Fitting a nanobody around a loop phenylalanine

A phenylalanine sits beside a proline on a short loop of our target, a protein containing a thiamine-binding protein domain. That loop and the neighboring strands form the site for the nanobody variants ranked here. Every structure and outcome comes from computation, and none has been measured.

The target sequence is: MKRLRVEFTTEPFDLDEAPEHAVVARDVVQNAALDAVDVGPFGNTAEGSSEQVLAAVTELLRRSLDAGATRVSLQVNVIGEDEE

The starting nanobody is: QVQLQESGGGLVQAGGSLRLSCTTSGFTGYVFADSWFRQAPGEEREFVGAIFWNFGRTDYADSVKGRFTISRDNAKNTFYLQMNSLKTEDTAVYYCAREEHAYNENGELVWGQGTQVTVSS

Numbering runs sequentially along each chain, without an antibody scheme. Each round is compared with the parent, meaning the best design so far, and all substitutions are in the binder.

Is His101→Tyr, in CDR3, likely to gain or lose affinity? It is predicted to lose affinity, so the parent stays. The histidine lies against the target's Asp38 and Asn44 and hydrogen bonds to Thr45. The variant cannot be placed reliably, but a larger ring may be unable to keep that arrangement.

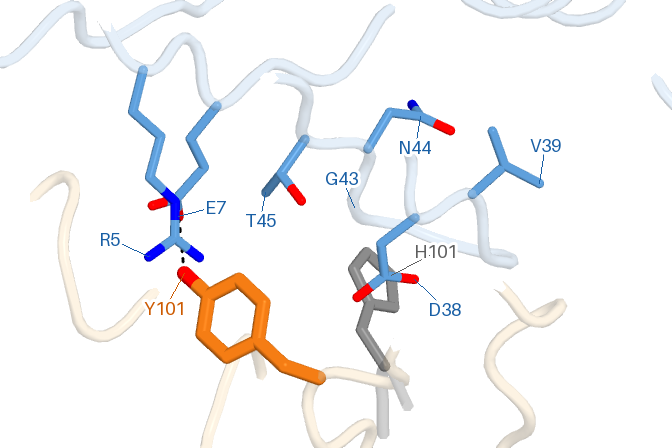
His101→Tyr near target Asp38, Asn44 and Thr45, with the old side chain gray, the new one orange and target residues blue. The close-ups each come from a single predicted structure, whose polar contacts are dashed; some don't hold up in repeat predictions, and the text doesn't count them.

Which way does binding move with Phe55→Leu in CDR2? Upward, in the prediction, and this becomes the parent. Leucine keeps the ring's contacts with target Glu7, Phe8, Leu74 and Gln75 and adds Ser73. Nearby, binder Phe32 gains contact with Glu7 as Asn54 eases away from it. A smaller, branched hydrophobe may settle more easily onto these strands.

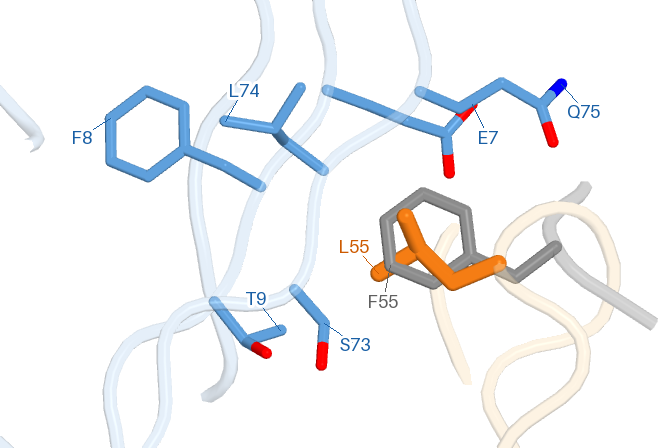
Phe55→Leu beside target Glu7, Phe8, Ser73, Leu74 and Gln75.

Does Phe32→Asn + Leu55→His + Ala102→His + Asn104→Leu make a stronger binder? No, it is predicted to be far weaker. In the parent, Phe32 of CDR1 touches target Glu7, Thr9, Phe42, Gly43 and Thr45, and Leu55 covers the adjacent strands. In CDR3, Ala102 grazes Asp38 and Asn104 hydrogen bonds to the backbone of Ala36 and Val37. No dependable pose emerges, and the loss cannot be assigned to any one substitution.

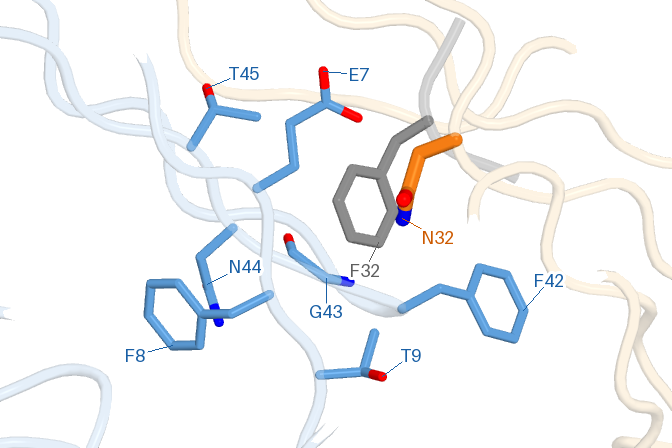
Phe32→Asn with target Glu7, Thr9, Phe42, Gly43 and Thr45.

Is binding better after Asn54→Arg in CDR2? Predicted binding is about unchanged, and the parent stays. Asparagine only brushes target Glu7 and Gln75, whereas arginine forms a salt bridge with Glu7. It also approaches the target's positive Arg5, and binder Tyr30 and Phe32 lose some contact, which may cancel the benefit.

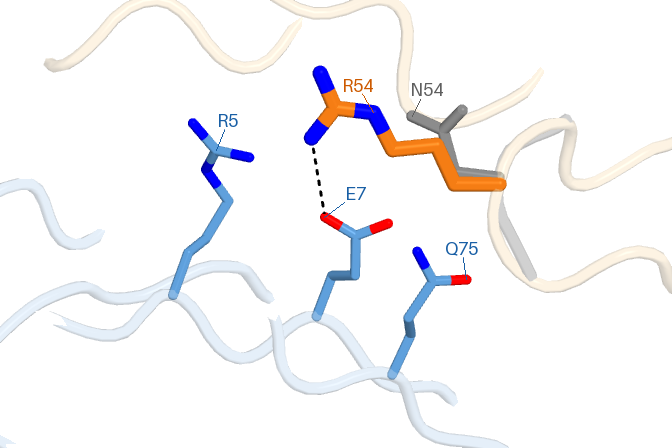
Asn54→Arg near target Arg5, Glu7 and Gln75.

Should Phe32→Arg gain or lose affinity? A large loss is predicted, with no reliable placement of the binder. The parent's ring lies against target Phe42, Gly43 and nearby threonines, a surface that probably suits a flat hydrophobe better than a flexible, charged chain.

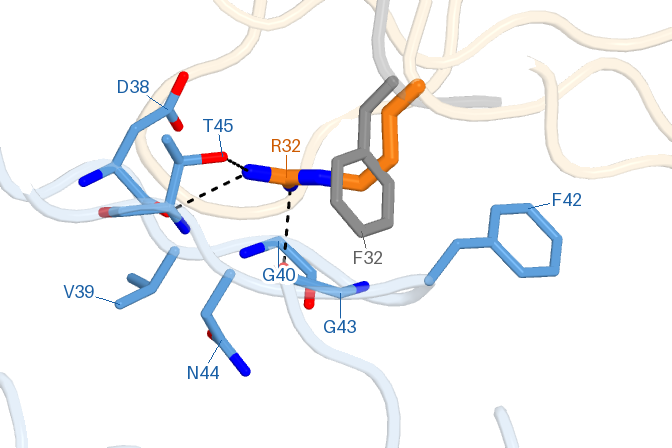
Phe32→Arg near target Asp38, Phe42, Gly43 and Thr45.

In which direction does Phe32→Thr take binding? Sharply downward, by prediction, and again the pose is uncertain. Threonine is uncharged but probably too short to span the target from Thr9 to Phe42. Together with the arginine result, this suggests that the position needs both bulk and nonpolar character, and Phe32 stays.

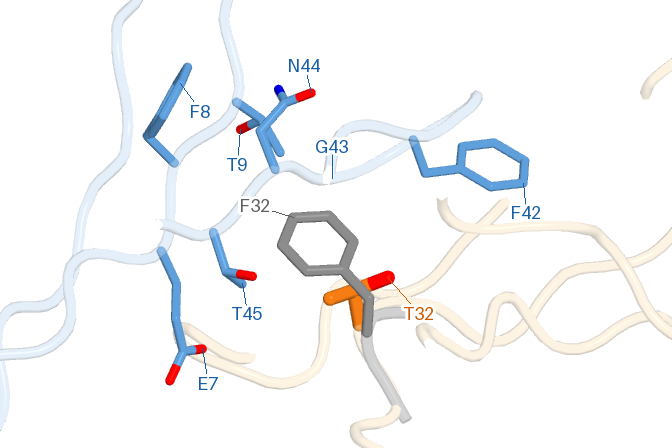
Phe32→Thr beside target Glu7, Thr9, Phe42 and Gly43.

Is the Glu99→Trp variant a stronger binder? No, it is computed to be much weaker. This CDR3 glutamate runs along target Gly40, Pro41 and Phe42 and hydrogen bonds to the Phe42 backbone. The variant has no trustworthy pose, but tryptophan cannot accept that bond in the same way and may crowd the loop.

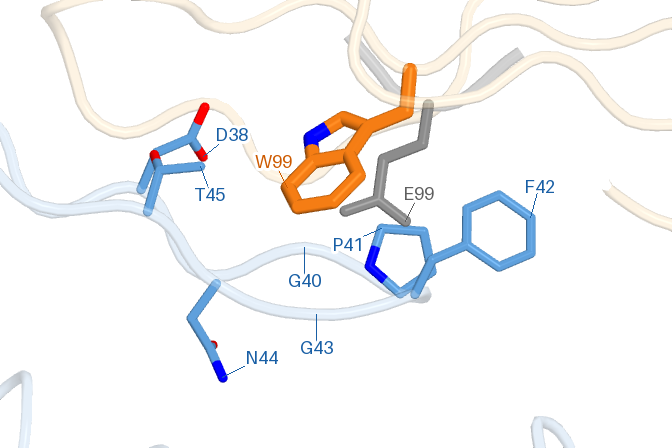
Glu99→Trp at target Gly40, Pro41 and Phe42.

Does Glu105→Lys in CDR3 improve binding, or not? Modelled binding stays about level, so glutamate remains. Both residues hydrogen bond to target Asp38 through their own backbone, which may explain why reversing the side chain's charge matters so little.

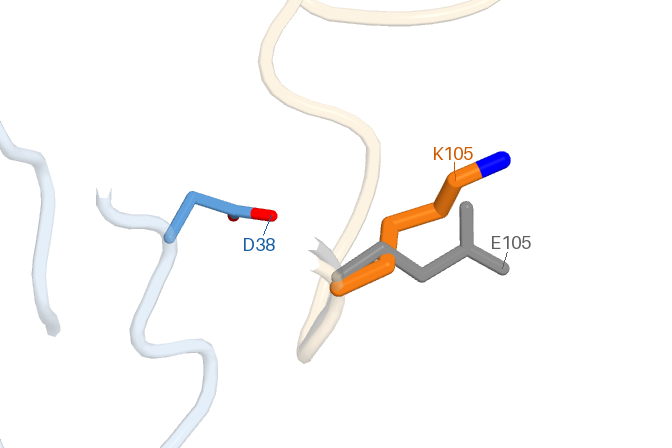
Glu105→Lys near target Asp38.

Is affinity likely to rise or fall with Asn104→Val? Neither: it is expected to hold, and the parent is kept. Asparagine's hydrogen bonds to target Ala36, Val37 and Asp38 disappear, as does the bond from binder Glu105 to Asp38, and valine makes no lasting contact. The contacts do not explain why this costs so little.

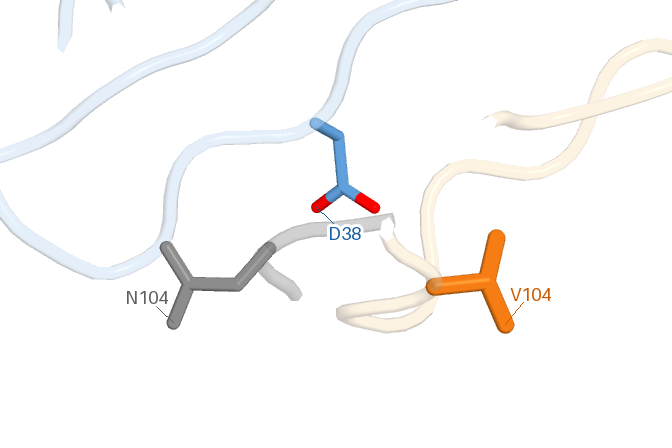
Asn104→Val near target Asp38, with the old binder laid onto the new pose.

Where does Phe52→Leu in CDR2 send binding? Predicted binding goes up, giving a new parent with leucines at 52 and 55. Leucine meets the same target residues as the ring did: Thr9, Phe13 and Phe42. Binder Arg57 now rests against Ser73, while Phe32 loses Thr9. The smaller side chain may fit better by the target's aromatic rings, though the contacts alone do not settle it.

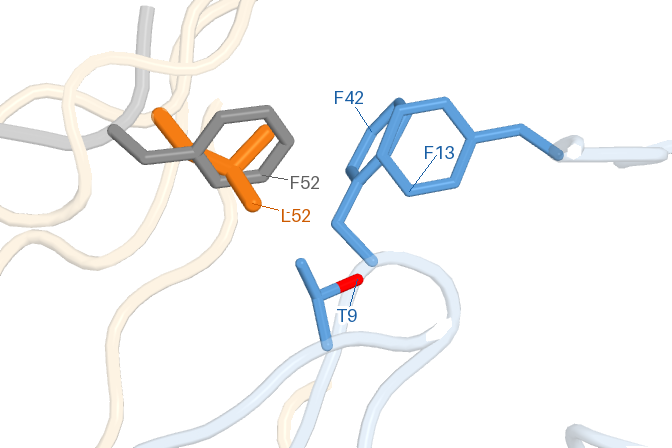
Phe52→Leu among target Thr9, Phe13 and Phe42.

Does Asn54→Arg strengthen this new parent? No, it is predicted to bind about as well, and asparagine stays. The salt bridge to target Glu7 again comes with an approach to Arg5. Binder Leu55 picks up contact with Gln75, but Phe32 loses Thr45 and Asn104 loses its bond to Ala36, apparently an even trade.

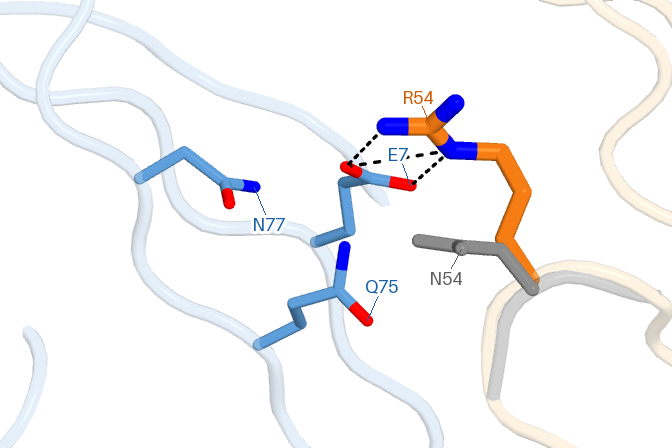
Asn54→Arg with target Glu7, Gln75 and Asn77.

Is binding better after His101→Arg? It is predicted to be far worse. Arginine makes a salt bridge with target Asp38 and bonds to the backbone of Asp38 and Gly43. However, the hydrogen bond to Thr45 goes, and the binder backbone at 103, 104 and 105 lets go of Asp38. Since tyrosine also fares worse, histidine's compact fit seems to matter more than an added charge pair.

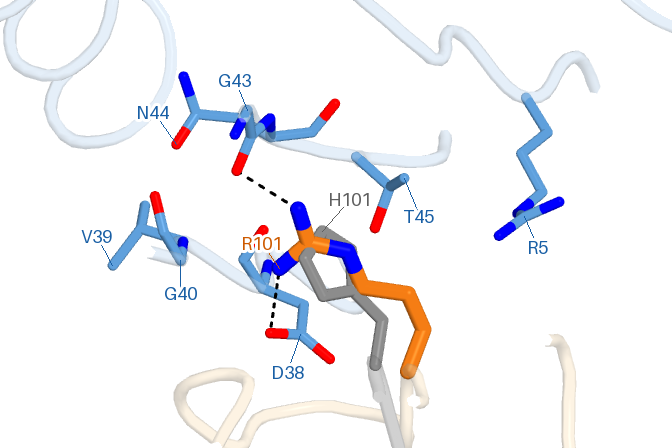
His101→Arg beside target Asp38, Gly43 and Thr45.

Will Asn104→Phe gain or lose affinity? Probably neither, as computed affinity holds and the parent remains. The ring only skims target Val37 and Asp38, giving up asparagine's hydrogen bonds, while binder Leu55 gains contact with Gln75. As with valine, this side chain appears to contribute little.

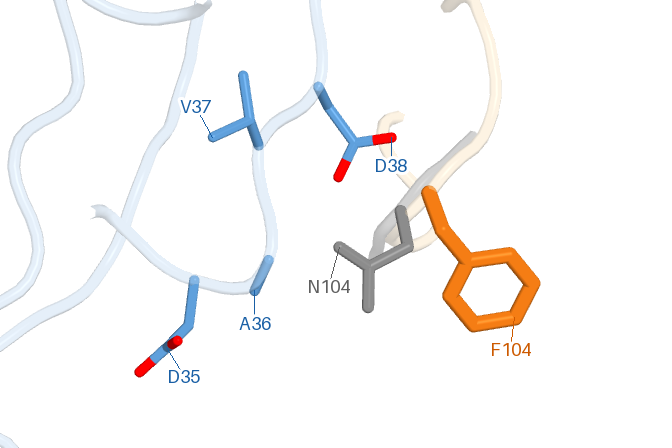
Asn104→Phe near target Ala36, Val37 and Asp38.

Which way does binding shift with Tyr30→Ser + Asn54→Arg + Tyr103→Arg + Asn104→Gly? Upward in the prediction, and all four pass into the parent. In CDR1, serine gives up tyrosine's hydrogen bond to target Glu7, while Arg54 forms its salt bridge there, now without a close approach to Arg5.

In CDR3, Arg103 trades contact with target Ala36 for a salt bridge to Glu47, despite lying near the target's Arg3. Gly104 loses asparagine's side-chain bonds, but both positions keep their backbone bonds to Asp38. Better charge pairing is a plausible reason for the gain, yet Arg54 alone is neutral and no single substitution can take the credit.

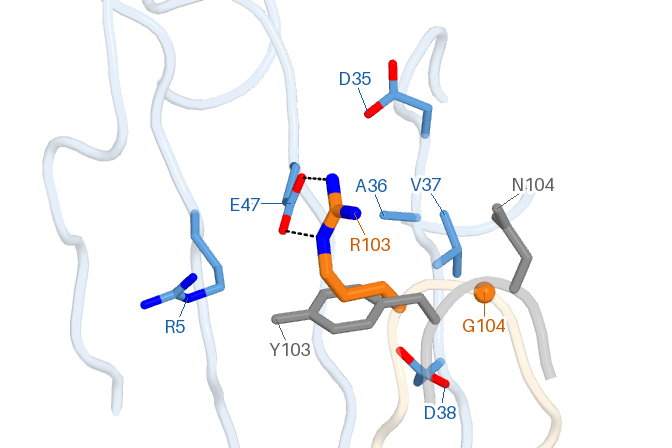
Tyr103→Arg + Asn104→Gly near target Ala36, Val37, Asp38 and Glu47.

Is Leu109→Asp, in CDR3, a stronger binder? No, it is expected to be far weaker. Leucine nestles against target Pro41 and Phe42, which aspartate hardly reaches. The likely cost is replacing a hydrophobic contact with a charge beside nonpolar rings.

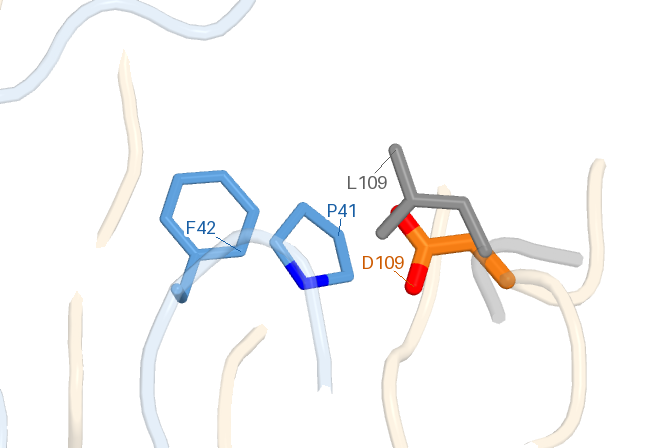
Leu109→Asp beside target Pro41 and Phe42.

Is binding better after Arg54→Ser + Glu99→Phe + Ala102→Lys + Leu109→Tyr, or not? The prediction is much worse, and the binder has no settled pose. The set removes the side chains that bond to target Glu7 and the Phe42 backbone, puts a lysine where the binder backbone meets Asp38, and enlarges the residue beside Pro41. Losing Glu99 echoes the tryptophan round, but the effects cannot be separated.

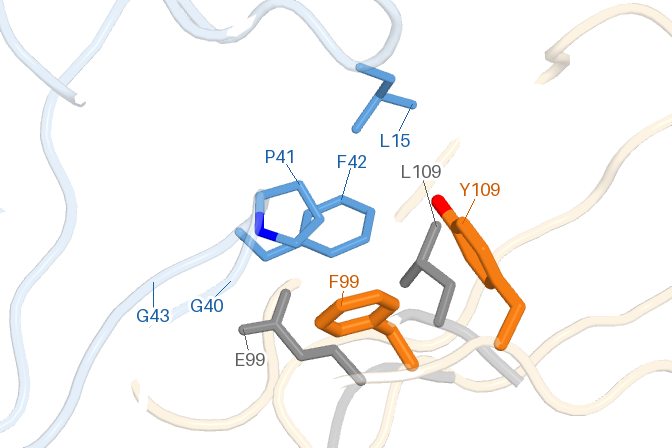
Glu99→Phe + Leu109→Tyr around target Leu15, Gly40, Pro41 and Phe42.

Is Ala102→Asn + Gly104→Val + Asn106→Tyr + Leu109→Ile likely to gain or lose affinity? It is predicted to lose a great deal, so the parent stands. Within CDR3, Tyr106 spreads over target Val39, Gly40 and Pro41, and Ile109 adds Leu15 to its contacts with Pro41 and Phe42. But positions 102 and 104 lose their backbone bonds to Asp38, and binder Leu52 and Leu55 lose Thr9 and Gln75, respectively. These losses may outweigh the added contact, though no one substitution can be blamed.

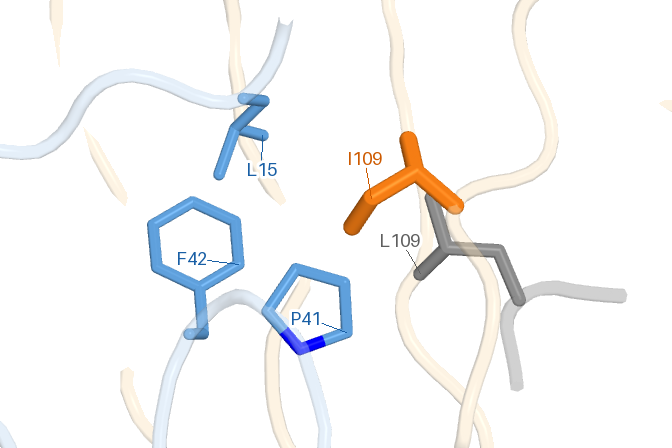
Leu109→Ile with target Leu15, Pro41 and Phe42.

The best design overall carries Tyr30→Ser + Phe52→Leu + Asn54→Arg + Phe55→Leu + Tyr103→Arg + Asn104→Gly. It is predicted to bind far better than the start, with a confidently modelled interface.

Its sequence is: QVQLQESGGGLVQAGGSLRLSCTTSGFTGSVFADSWFRQAPGEEREFVGAILWRLGRTDYADSVKGRFTISRDNAKNTFYLQMNSLKTEDTAVYYCAREEHARGENGELVWGQGTQVTVSS

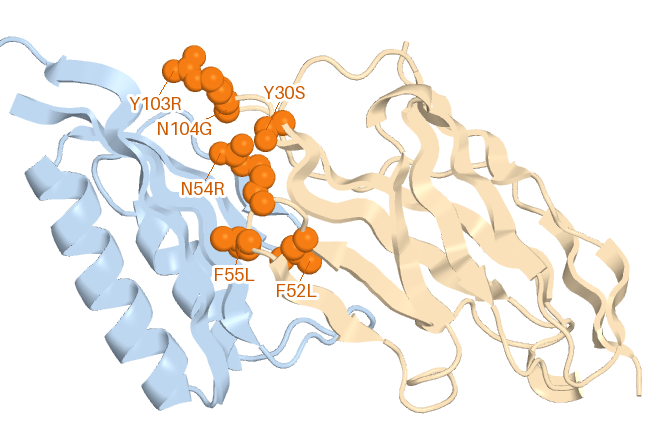
The whole final complex, with the target pale blue, the binder pale orange and side chains that differ from the start as orange spheres.

The predictions favor a binder that surrounds target Phe42 with mostly nonpolar side chains, including Phe32, Phe47, Leu52 and Leu109, while Glu99 hydrogen bonds to its backbone. At binder positions 52 and 55, leucine is preferred to phenylalanine. They also favor a compact His101 bonded to target Thr45, followed by a CDR3 backbone that holds Asp38 from positions 102 to 105.

At the edges, binder positions 104 and 105 tolerate the single substitutions tried, and arginines facing target Glu7 and Glu47 are favored as part of a set with Ser30 and Gly104. The predictions argue against polar or charged replacements at 32, an acid at 109, bulky aromatics at 99, larger residues at 101, and new contacts that come at the expense of the backbone's hold on Asp38.